# A Nanobody on Ribonuclease VapC, One Residue at a Time

The target is ribonuclease VapC from bacteria, the toxin half of a toxin-antitoxin pair. The binder is a nanobody, a single antibody domain that usually grips its target with three loops, CDR1, CDR2 and CDR3.

Target, ribonuclease VapC: MKAYVLDTNVFVAAFRSDIGGSRQVLEAARARRFDLLLSVPLMLEYESVLTRPEHLAASRASKEDVSAVLDELASVGKRVELMIRTRPRLPDPNDWMVLETAINGRADAIVTFNDRDFRPVATRFRCSVVRPGEVIRGLAEETE

Starting nanobody: EVQLVESGGGLVQAGGSLRLSCVASGITLNSPKLAWYRQPPGNERDWVATILLFVTTYADSVKGRFTVSRDNAKNTLYLQMNSLEPEDTATYYCWDNFNRIWGQGTLVTVSS

Predicted starting complex, target first:
């Protein structure tokens, strides 16, 4: 079973009526087709970003809608405790939570649209960086 | 022309089952939040069920009997209605929260 951490931008895309890979990745996580790795700081970051006024306006979601989705994912996700504090300097400080969850959880990959920022650091920890479409294609091949 | 079209309604005896479908035309039914409402004869439109991405919620009166689901490949929202009761008689509407569009409605009549 592959273990993945999702960057926040995957959630942002899924809430904005994006029918691309992002929504399918969230559905696969809910269906436990991969181990979704979560940590408390990462979940707080998801909630913080998804409830910004501009994101709520773009998604036409309420704060309650965001909480409901995140609660459902927490119910099926694998909790990672952050024991290793790497705190690498990344271009976006919010990426620390994604990276630390991936490292501490021994993720196979980080799923993101912003692979340029993650790839240099994730490679040092033997964690690949993939886009949502790559995850979906990989899952389709497994069902063959 | 952009519209939502419900189907699957009809006359059914109490205890029976129906599956409603809602298909979009002119747009992709890609809203993360979709819902079913119903309007009993002579009454206001009441909320029935919501699907938000993969989270489903239901009115207390239909919990355990109705199931909302979506099939993105078929551009379709479904409502599976089981153990139907006469109180379920209504015109059922789908609602696309992102585009703020109502469907035209499909009549469900449950006889005793």
């Amino acid at each position: 079973m592959k273990a993945y951490v999702l960057d926040t931008n995957v959630f942002v895309a899924a809430f904005r009526s994006d029918i691309g890979g992002s929504r399918q990745v969230l559905e696969a996580a809910r269906a436990r087709r991969f181990d979704l790795l979560l940590s408390v700081p990462l979940m707080l970051e998801y909630e913080s970003v998804l409830t910004r006024p501009e994101h709520l306006a773009a998604s036409r979601a309420s704060k309650e809608d965001v909480s409901a989705v995140l609660d459902e994912l927490a119910s099926v996700g694998k909790r990672v405790e952050l024991m290793i504090r790497t705190r690498p300097r990344l271009p976006d400080p919010n990426d620390w939570m994604v990276l630390e969850t991936a490292i501490n959880g021994r993720a196979d990959a980080i799923v993101t649209f912003n692979d340029r920022d993650f790839r240099p650091v994730a490679t040092r920890f033997r964690c690949s960086v993939v886009r949502p479409g790559e995850v979906i294609r990989g899952l389709a091949e497994e069902t063959e | 022309e952009v519209q939502l079209v419900e189907s699957g309604g009809g006359l059914v005896q109490a205890g029976g089952s129906l599956r409603l479908s809602c298909v979009a035309s002119g747009i992709t039914l890609n809203s993360p939040k979709l819902a079913w409402y119903r309007q009993p004869p002579g009454n206001e439109r009441d909320w029935v069920a919501t699907i938000l991405l993969f989270v489903t919620t239901y009115a207390d009166s239909v919990k355990g009997r109705f199931t909302v689901s979506r099939d993105n490949a078929k551009n379709t929202l479904y409502l599976q209605m089981n153990s139907l009761e006469p109180e379920d008689t209504a015109t059922y509407y789908c609602w696309d929260n992102f585009n703020r569009i109502w469907g035209q409605g499909t009549l469900v009549t449950v006889s005793s």

Structures and outcomes alike come from a computational model that scores predicted interfaces; nothing here has been measured. Residues are numbered sequentially along each chain, so the nanobody numbers do not follow an antibody scheme.

The site on VapC is mostly helical. Target residues Ala14, Phe15, Leu26, Ala68, Val69 and Leu73 supply apolar surface, and Arg16, Arg23, Glu27, Arg30, Asp65 and Glu72 supply charge. Loop residues Ser17, Asp18 and Arg60 lie at the edges.

In the starting model, CDR2 covers the apolar part. Its Leu53 sits on target Phe15, Arg23 and Val69, its Phe54 reaches a broad patch from Leu26 to Leu73, and its Val55 meets Ala68, Val69 and Glu72. CDR1 adds Pro32 against Phe15 and Lys33 in a salt bridge with Asp65. CDR3 sits around Arg60, using Asn97, Phe98 and Arg100.

Each mutant below carries one replacement and is compared with the template, the best design so far. A mutant becomes the new template only if its predicted binding is improved.

## Asn30 to Leu

Q: Asn30 is a polar residue in CDR1. What happens when an apolar leucine of similar size takes its place?

A: Predicted binding is reduced, and the template stays as it is. The one listed contact survives: the backbone of residue 30 hydrogen-bonds to target Arg23 before and after. The contacts therefore don't explain the loss. One possible reason is that an apolar side chain gains little beside a charged arginine.

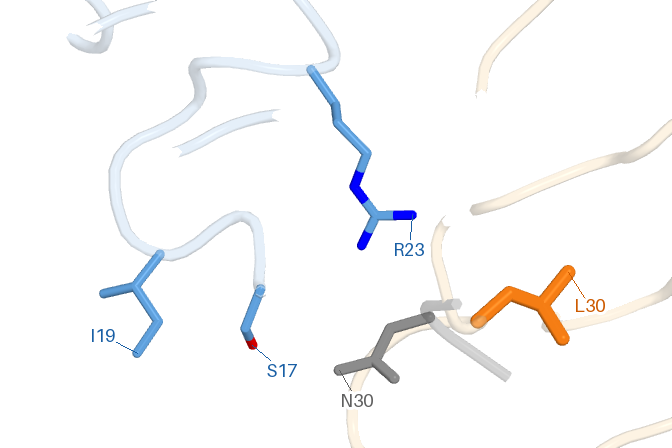
Asn30 to Leu near target Ser17, Ile19 and Arg23, with the old side chain in gray, the new one in orange and the target's residues in blue. Throughout, dashed lines are the polar contacts of just the one model drawn; the text goes by what most predictions agree on, which may be fewer bonds.

## Asn30 to Ser

Q: What if Asn30 becomes serine, which is smaller but still polar?

A: Predicted binding is essentially unchanged, so the template is kept. The backbone hydrogen bond to target Arg23 remains, and Ser30 also touches target Asp18. Serine keeps the polar character that leucine lacks, which may be why this replacement is tolerated. The extra contact brings no visible gain.

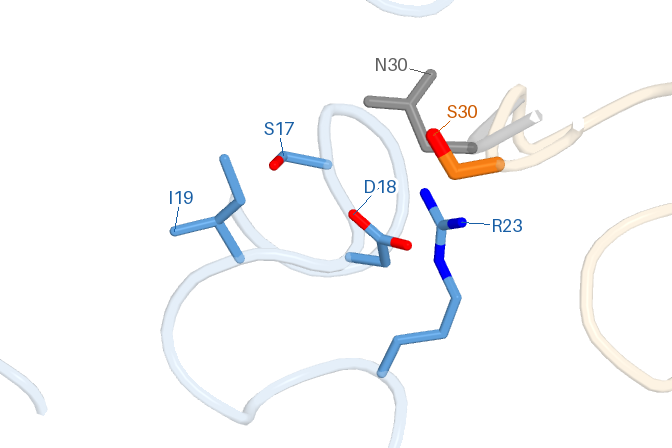
Asn30 to Ser near target Ser17, Asp18, Ile19 and Arg23.

## Phe98 to Ser

Q: Phe98 is a large aromatic residue in CDR3. How does the design fare with a small, polar serine there?

A: This one is computed to be neutral: predicted binding is about the same, and the template stays. Phe98 rests on target Ser59, and its backbone hydrogen-bonds to target Arg60. Serine gives up the first contact and keeps the second. The phenylalanine ring probably contributes little here, since its neighbor Ser59 is small and polar.

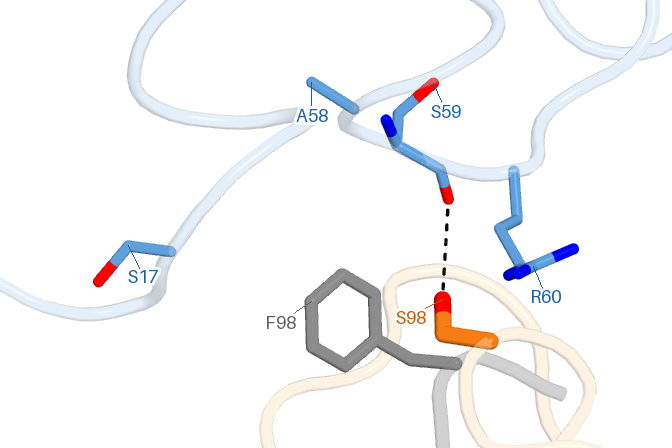
Phe98 to Ser near target Ser17, Ala58, Ser59 and Arg60.

## Arg100 to Lys

Q: Arg100, also in CDR3, is positively charged. Does lysine, which carries the same charge on a slimmer side chain, serve as well?

A: No, the replacement is computed to be unfavorable, and the template does not change. Arg100 lies against target Arg60 even though both are positive. Lys100 keeps the clash of like charges but loses the packing. The mutant thus seems to hold on to the drawback of arginine without its benefit.

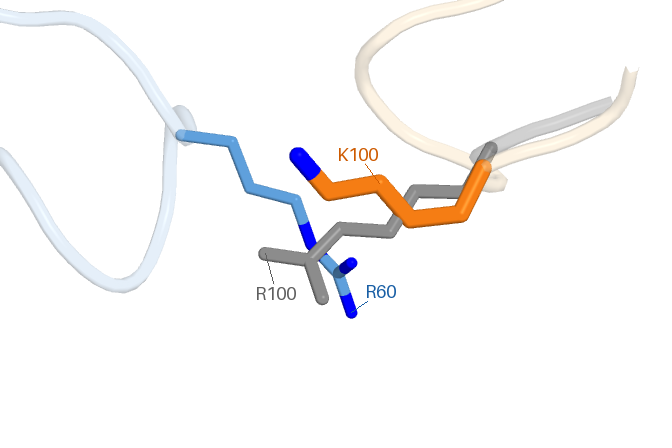
Arg100 to Lys near target Arg60.

## Pro32 to Gly

Q: Pro32 sits in CDR1. What follows from swapping it for glycine, which has no side chain?

A: Predicted binding is reduced, and the template remains in place. Pro32 covers target Phe15, while Gly32 has only a faint contact with target Arg23. The nanobody's Val55 also loses its contact with target Glu72. The likeliest reason is the missing apolar surface over Phe15.

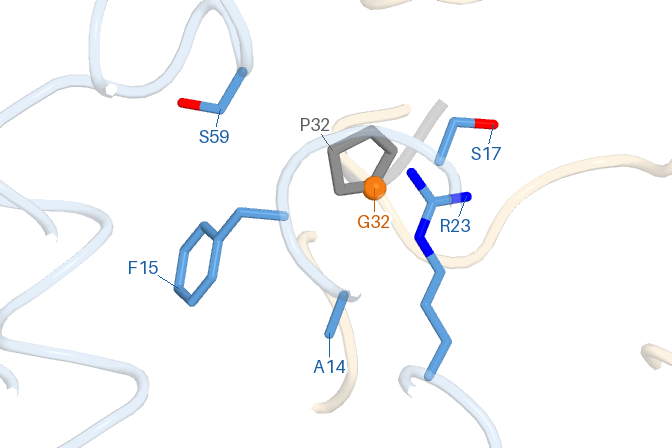
Pro32 to Gly near target Ala14, Phe15, Ser17, Arg23 and Ser59.

## Phe54 to Lys

Q: Phe54 is at the heart of CDR2. Can a long, positively charged lysine stand in for the aromatic ring?

A: Predicted binding is sharply reduced, and the template stays. Phe54 touches target Leu26, Glu27, Arg30, Val69, Glu72 and Leu73. For the mutant, the model finds no placement it can trust, so no new contacts can be read. The patch does include two acidic residues, but a charged side chain probably fits poorly among its apolar ones.

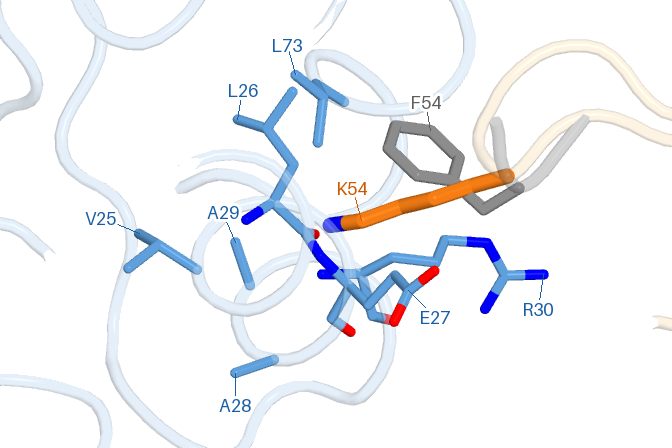
Phe54 to Lys, laid onto the earlier design's pose, near target Val25, Leu26, Glu27, Ala28, Ala29, Arg30 and Leu73.

## Leu53 to Arg

Q: Next door in CDR2 is Leu53. What does a large, positively charged arginine do in its place?

A: It is computed to be strongly unfavorable, and the template is retained. Leu53 packs against target Phe15, Arg23 and Val69. With Arg53 the predicted complex is no longer dependable, and its contacts can't be compared. A plausible reason is that the replacement puts a charge where an apolar side chain had been, with a target arginine close by.

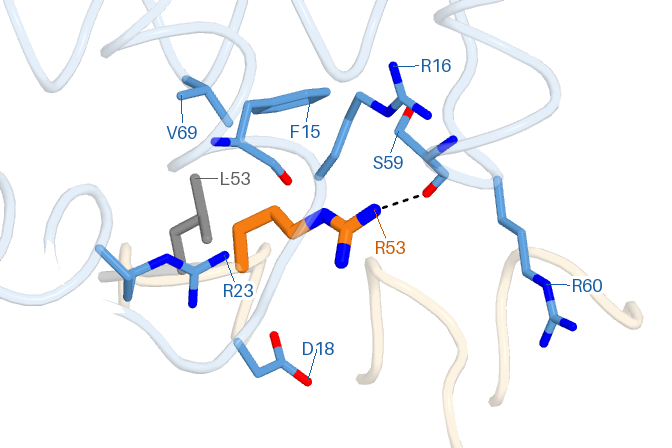
Leu53 to Arg near target Phe15, Arg16, Asp18, Arg23, Ser59, Arg60 and Val69.

## Asn30 to Tyr

Q: Back in CDR1, how does Asn30 compare with tyrosine, a much larger aromatic residue that still has a hydroxyl?

A: Predicted binding is reduced, so the template carries on. Tyr30 lies against target Ile19, but the backbone hydrogen bond to target Arg23 is gone. Elsewhere, the nanobody's Asn72 gains a hydrogen bond to target Glu27, while Lys33 loses its packing on Asp65 and Val55 its contact with Glu72. The bulk of tyrosine may shift the loop enough to disturb these neighbors.

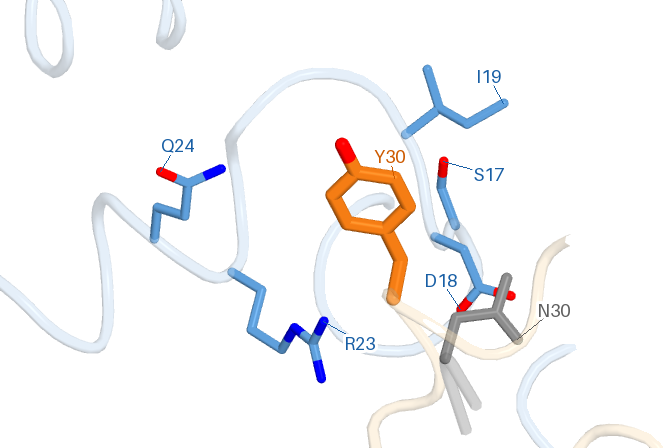
Asn30 to Tyr near target Ser17, Asp18, Ile19, Arg23 and Gln24.

## Asn97 to Tyr

Q: Asn97 is a polar CDR3 residue. What changes when it becomes the larger, aromatic tyrosine?

A: Overall, very little: predicted binding is essentially unchanged, and the template is kept. The contacts, however, are reshuffled. The Asn97 side chain hydrogen-bonds to the backbone of target Arg60, whereas Tyr97 packs against that residue instead. The nanobody's Pro32 gains Arg16, Lys33 gains a hydrogen bond to the backbone of Arg60, and Asn72 gains one to Glu27. Against that, Lys33 loses its packing on Asp65, Val55 loses Glu72, and the backbone of Phe98 lets go of Arg60. Gains and losses appear to balance.

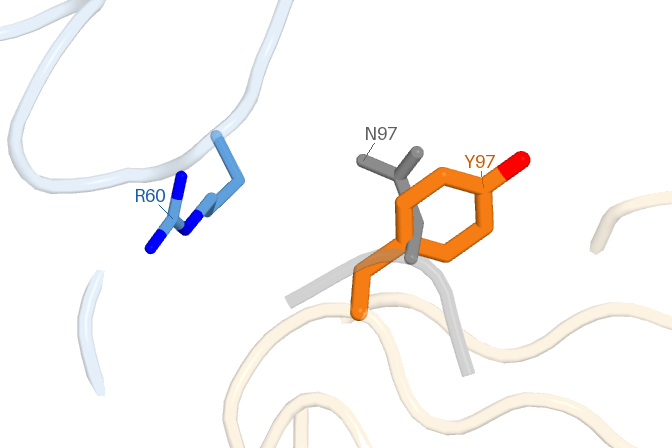
Asn97 to Tyr near target Arg60.

## Phe54 to Trp

Q: At Phe54, what does tryptophan do, being aromatic as well but larger?

A: Predicted binding is sharply reduced, and the template is untouched. Phenylalanine's contacts run from target Leu26 to Leu73; with Trp54 the model offers no trustworthy arrangement to set beside them. Because tryptophan is also largely apolar, size is the more likely problem: the space may not admit the larger ring system.

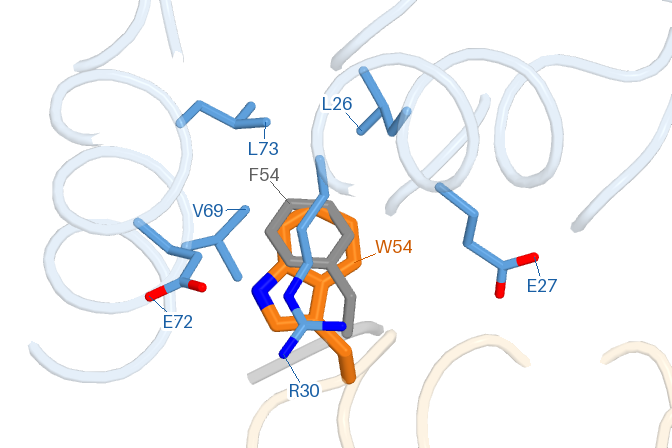
Phe54 to Trp near target Leu26, Glu27, Arg30, Val69, Glu72 and Leu73.

## Ser31 to Leu

Q: Ser31 lies in CDR1, between Asn30 and Pro32. What is the effect of a bulkier, apolar leucine?

A: The replacement is computed to be unfavorable, and the template holds. Residue 31 itself has only a marginal contact with target Arg23, before and after. The differences are around it. Asn30 loses its backbone hydrogen bond to Arg23, Lys33 its packing on Asp65, and Val55 its contact with Glu72, while Asn72 gains a hydrogen bond to Glu27. The added bulk may unsettle the loop without earning a contact of its own.

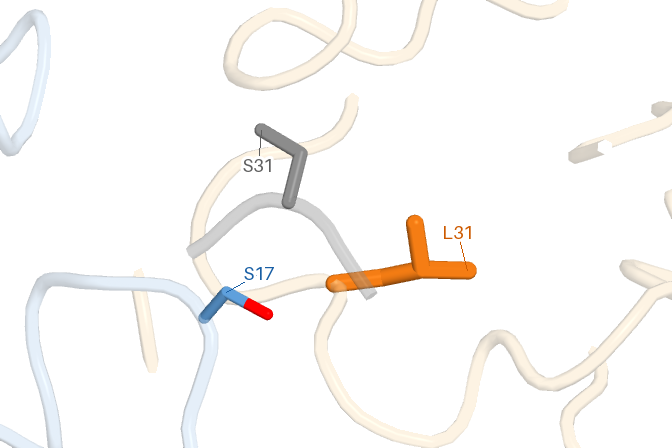
Ser31 to Leu near target Ser17.

## Leu53 to Asp

Q: Leu53 has target Arg23 beside it. Does a negatively charged aspartate suit the spot?

A: It does not: predicted binding is sharply reduced, and the template stays. The leucine's packing on target Phe15, Arg23 and Val69 has no reliable counterpart in the mutant, whose pose is too uncertain to read. An opposite charge near Arg23 evidently doesn't make up for the change. Arginine fares just as badly here, so the shared fault is probably a charge in place of apolar surface.

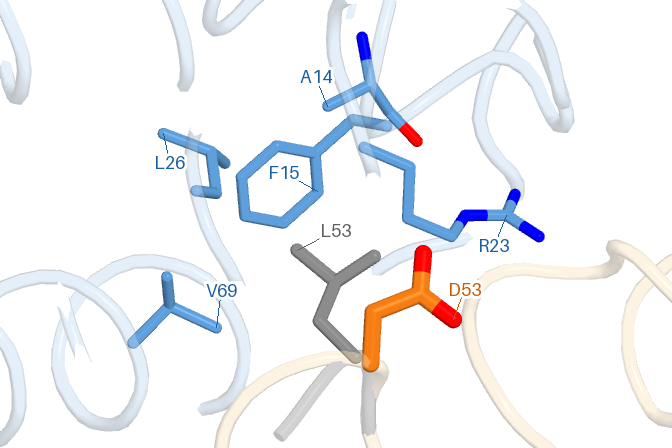
Leu53 to Asp, laid onto the earlier design's pose, near target Ala14, Phe15, Arg23, Leu26 and Val69.

## Val55 to Ser

Q: Val55 closes the CDR2 stretch. How much does it matter if this small apolar residue becomes a small polar one?

A: A great deal, since predicted binding is sharply reduced and the template is retained. Val55 packs on target Ala68, Val69 and Glu72. For Ser55 the model cannot commit to a binding position, which leaves no contacts to compare. Serine is only slightly smaller than valine, so the loss of apolar character is the likelier cause.

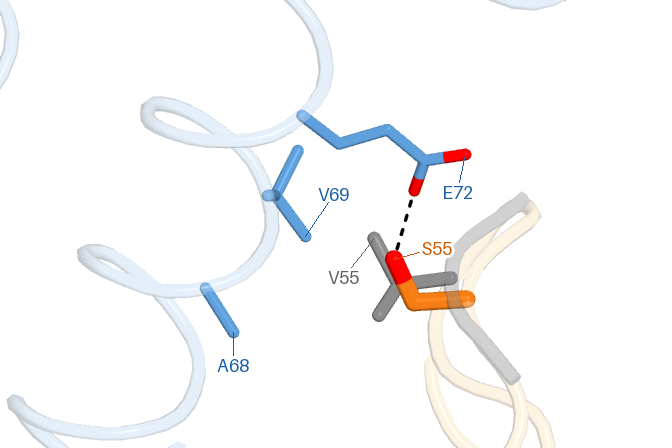
Val55 to Ser near target Ala68, Val69 and Glu72.

## Arg100 to Gln

Q: Arg100 faces target Arg60. What if it becomes glutamine, which is long and polar but uncharged?

A: Predicted binding is improved, and this mutant becomes the new template. Gln100 still packs on Arg60, but the two like charges no longer meet. That fits the lysine result, where the charge stayed and the packing went. Removing the repulsion while keeping the contact is the probable reason.

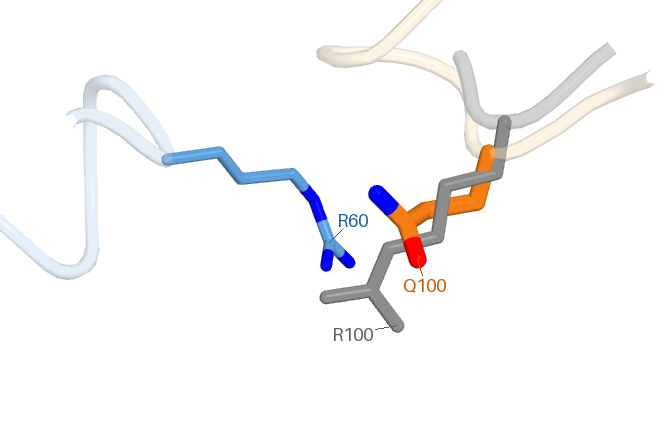
Arg100 to Gln near target Arg60.

## Phe54 to Val

Q: With Gln100 now in the template, what does Phe54 to Val do, trading the aromatic ring for a smaller apolar side chain?

A: It is computed to be favorable, and the mutant takes over as the template. Val54 keeps the contacts with target Leu26, Glu27, Arg30, Glu72 and Leu73, losing only the one with Val69. A compact apolar side chain may simply fit this patch more comfortably, in line with the poor showing of the larger tryptophan and the charged lysine.

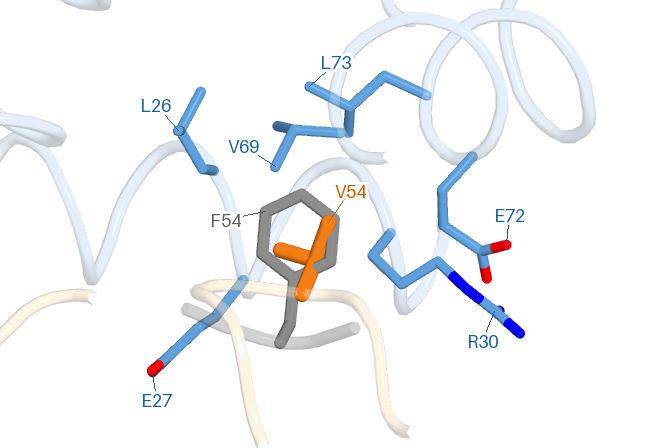
Phe54 to Val near target Leu26, Glu27, Arg30, Val69, Glu72 and Leu73.

## Phe98 to Leu

Q: The template now holds Val54 and Gln100. How does Phe98 compare with leucine, which is apolar but not aromatic?

A: Predicted binding is improved again, and the template now includes Leu98. The contact with target Ser59 and the backbone hydrogen bond to Arg60 both remain, and the leucine side chain also packs on Arg60. Its smaller, more flexible shape may suit this edge better than a flat ring.

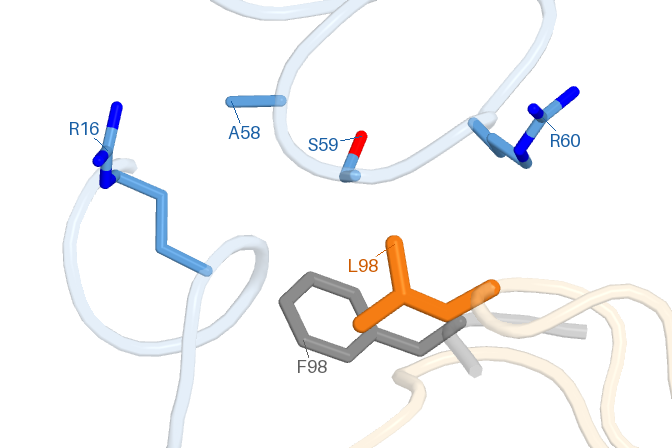
Phe98 to Leu near target Arg16, Ala58, Ser59 and Arg60.

## Leu53 to Tyr

Q: In this template Leu53 also touches target Ala14. What does tyrosine, larger and aromatic with a polar hydroxyl, do there?

A: Predicted binding is sharply reduced, and the template stands. Taken alone, residue 53 looks no worse: Tyr53 keeps target Ala14, Phe15, Arg23 and Val69, and its side chain adds a hydrogen bond to the backbone of Phe15. Its neighbors pay, however. Val54 loses Leu26 and Leu73, and Val55 loses Val69. The extra bulk probably pushes the rest of CDR2 off its apolar footing.

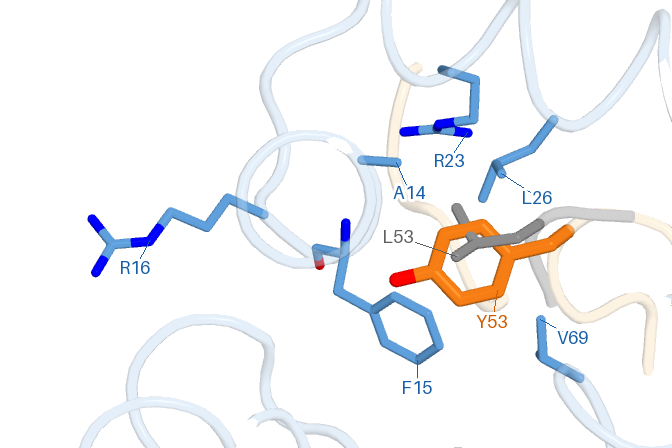
Leu53 to Tyr near target Ala14, Phe15, Arg16, Arg23, Leu26 and Val69.

## The final design

The best design carries three replacements: Phe54 to Val, Phe98 to Leu and Arg100 to Gln. Its predicted binding is greatly improved over the starting nanobody, and the model is confident of the interface.

Final nanobody: EVQLVESGGGLVQAGGSLRLSCVASGITLNSPKLAWYRQPPGNERDWVATILLVVTTYADSVKGRFTVSRDNAKNTLYLQMNSLEPEDTATYYCWDNLNQIWGQGTLVTVSS

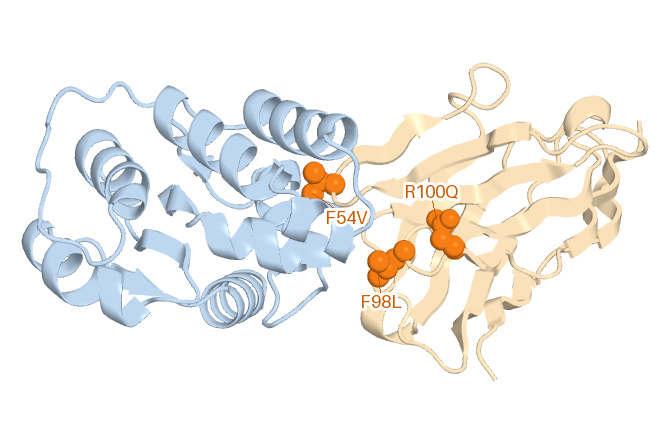
The whole final complex, with VapC in pale blue, the nanobody in pale orange, and the side chains that differ from the start (Val54, Leu98 and Gln100) as orange spheres.

## What this target wants from a binder

The predictions favor a compact, apolar CDR2 over the helical patch around target Phe15, Leu26, Val69 and Leu73. At position 53, leucine is preferred; arginine, aspartate and tyrosine all cost a great deal. At position 54, valine does better than phenylalanine, while tryptophan and lysine fail. At position 55, valine outdoes serine by a wide margin. Charge and excess bulk are the things to avoid here, and an added hydrogen bond does not make up for displaced neighbors.

In CDR1, the predictions favor keeping proline at position 32, over target Phe15. Position 30 accepts asparagine or serine but not leucine or tyrosine, and position 31 prefers serine to leucine. Lys33 keeps its salt bridge with target Asp65 in the final model, though no replacement was tried there, so its importance is untested.

Around target Arg60, the predictions favor an uncharged side chain at position 100 that can still lie against the arginine, as glutamine does. A positive charge there is best avoided. Leucine is the best residue seen at position 98, though serine matched phenylalanine in the original template, so that spot looks forgiving. Position 97 takes asparagine or tyrosine about equally well.

More broadly, a contact gained in one place says little by itself. Several mutants picked up a new hydrogen bond or a new neighbor and were still predicted to bind no better, often while contacts elsewhere slipped away.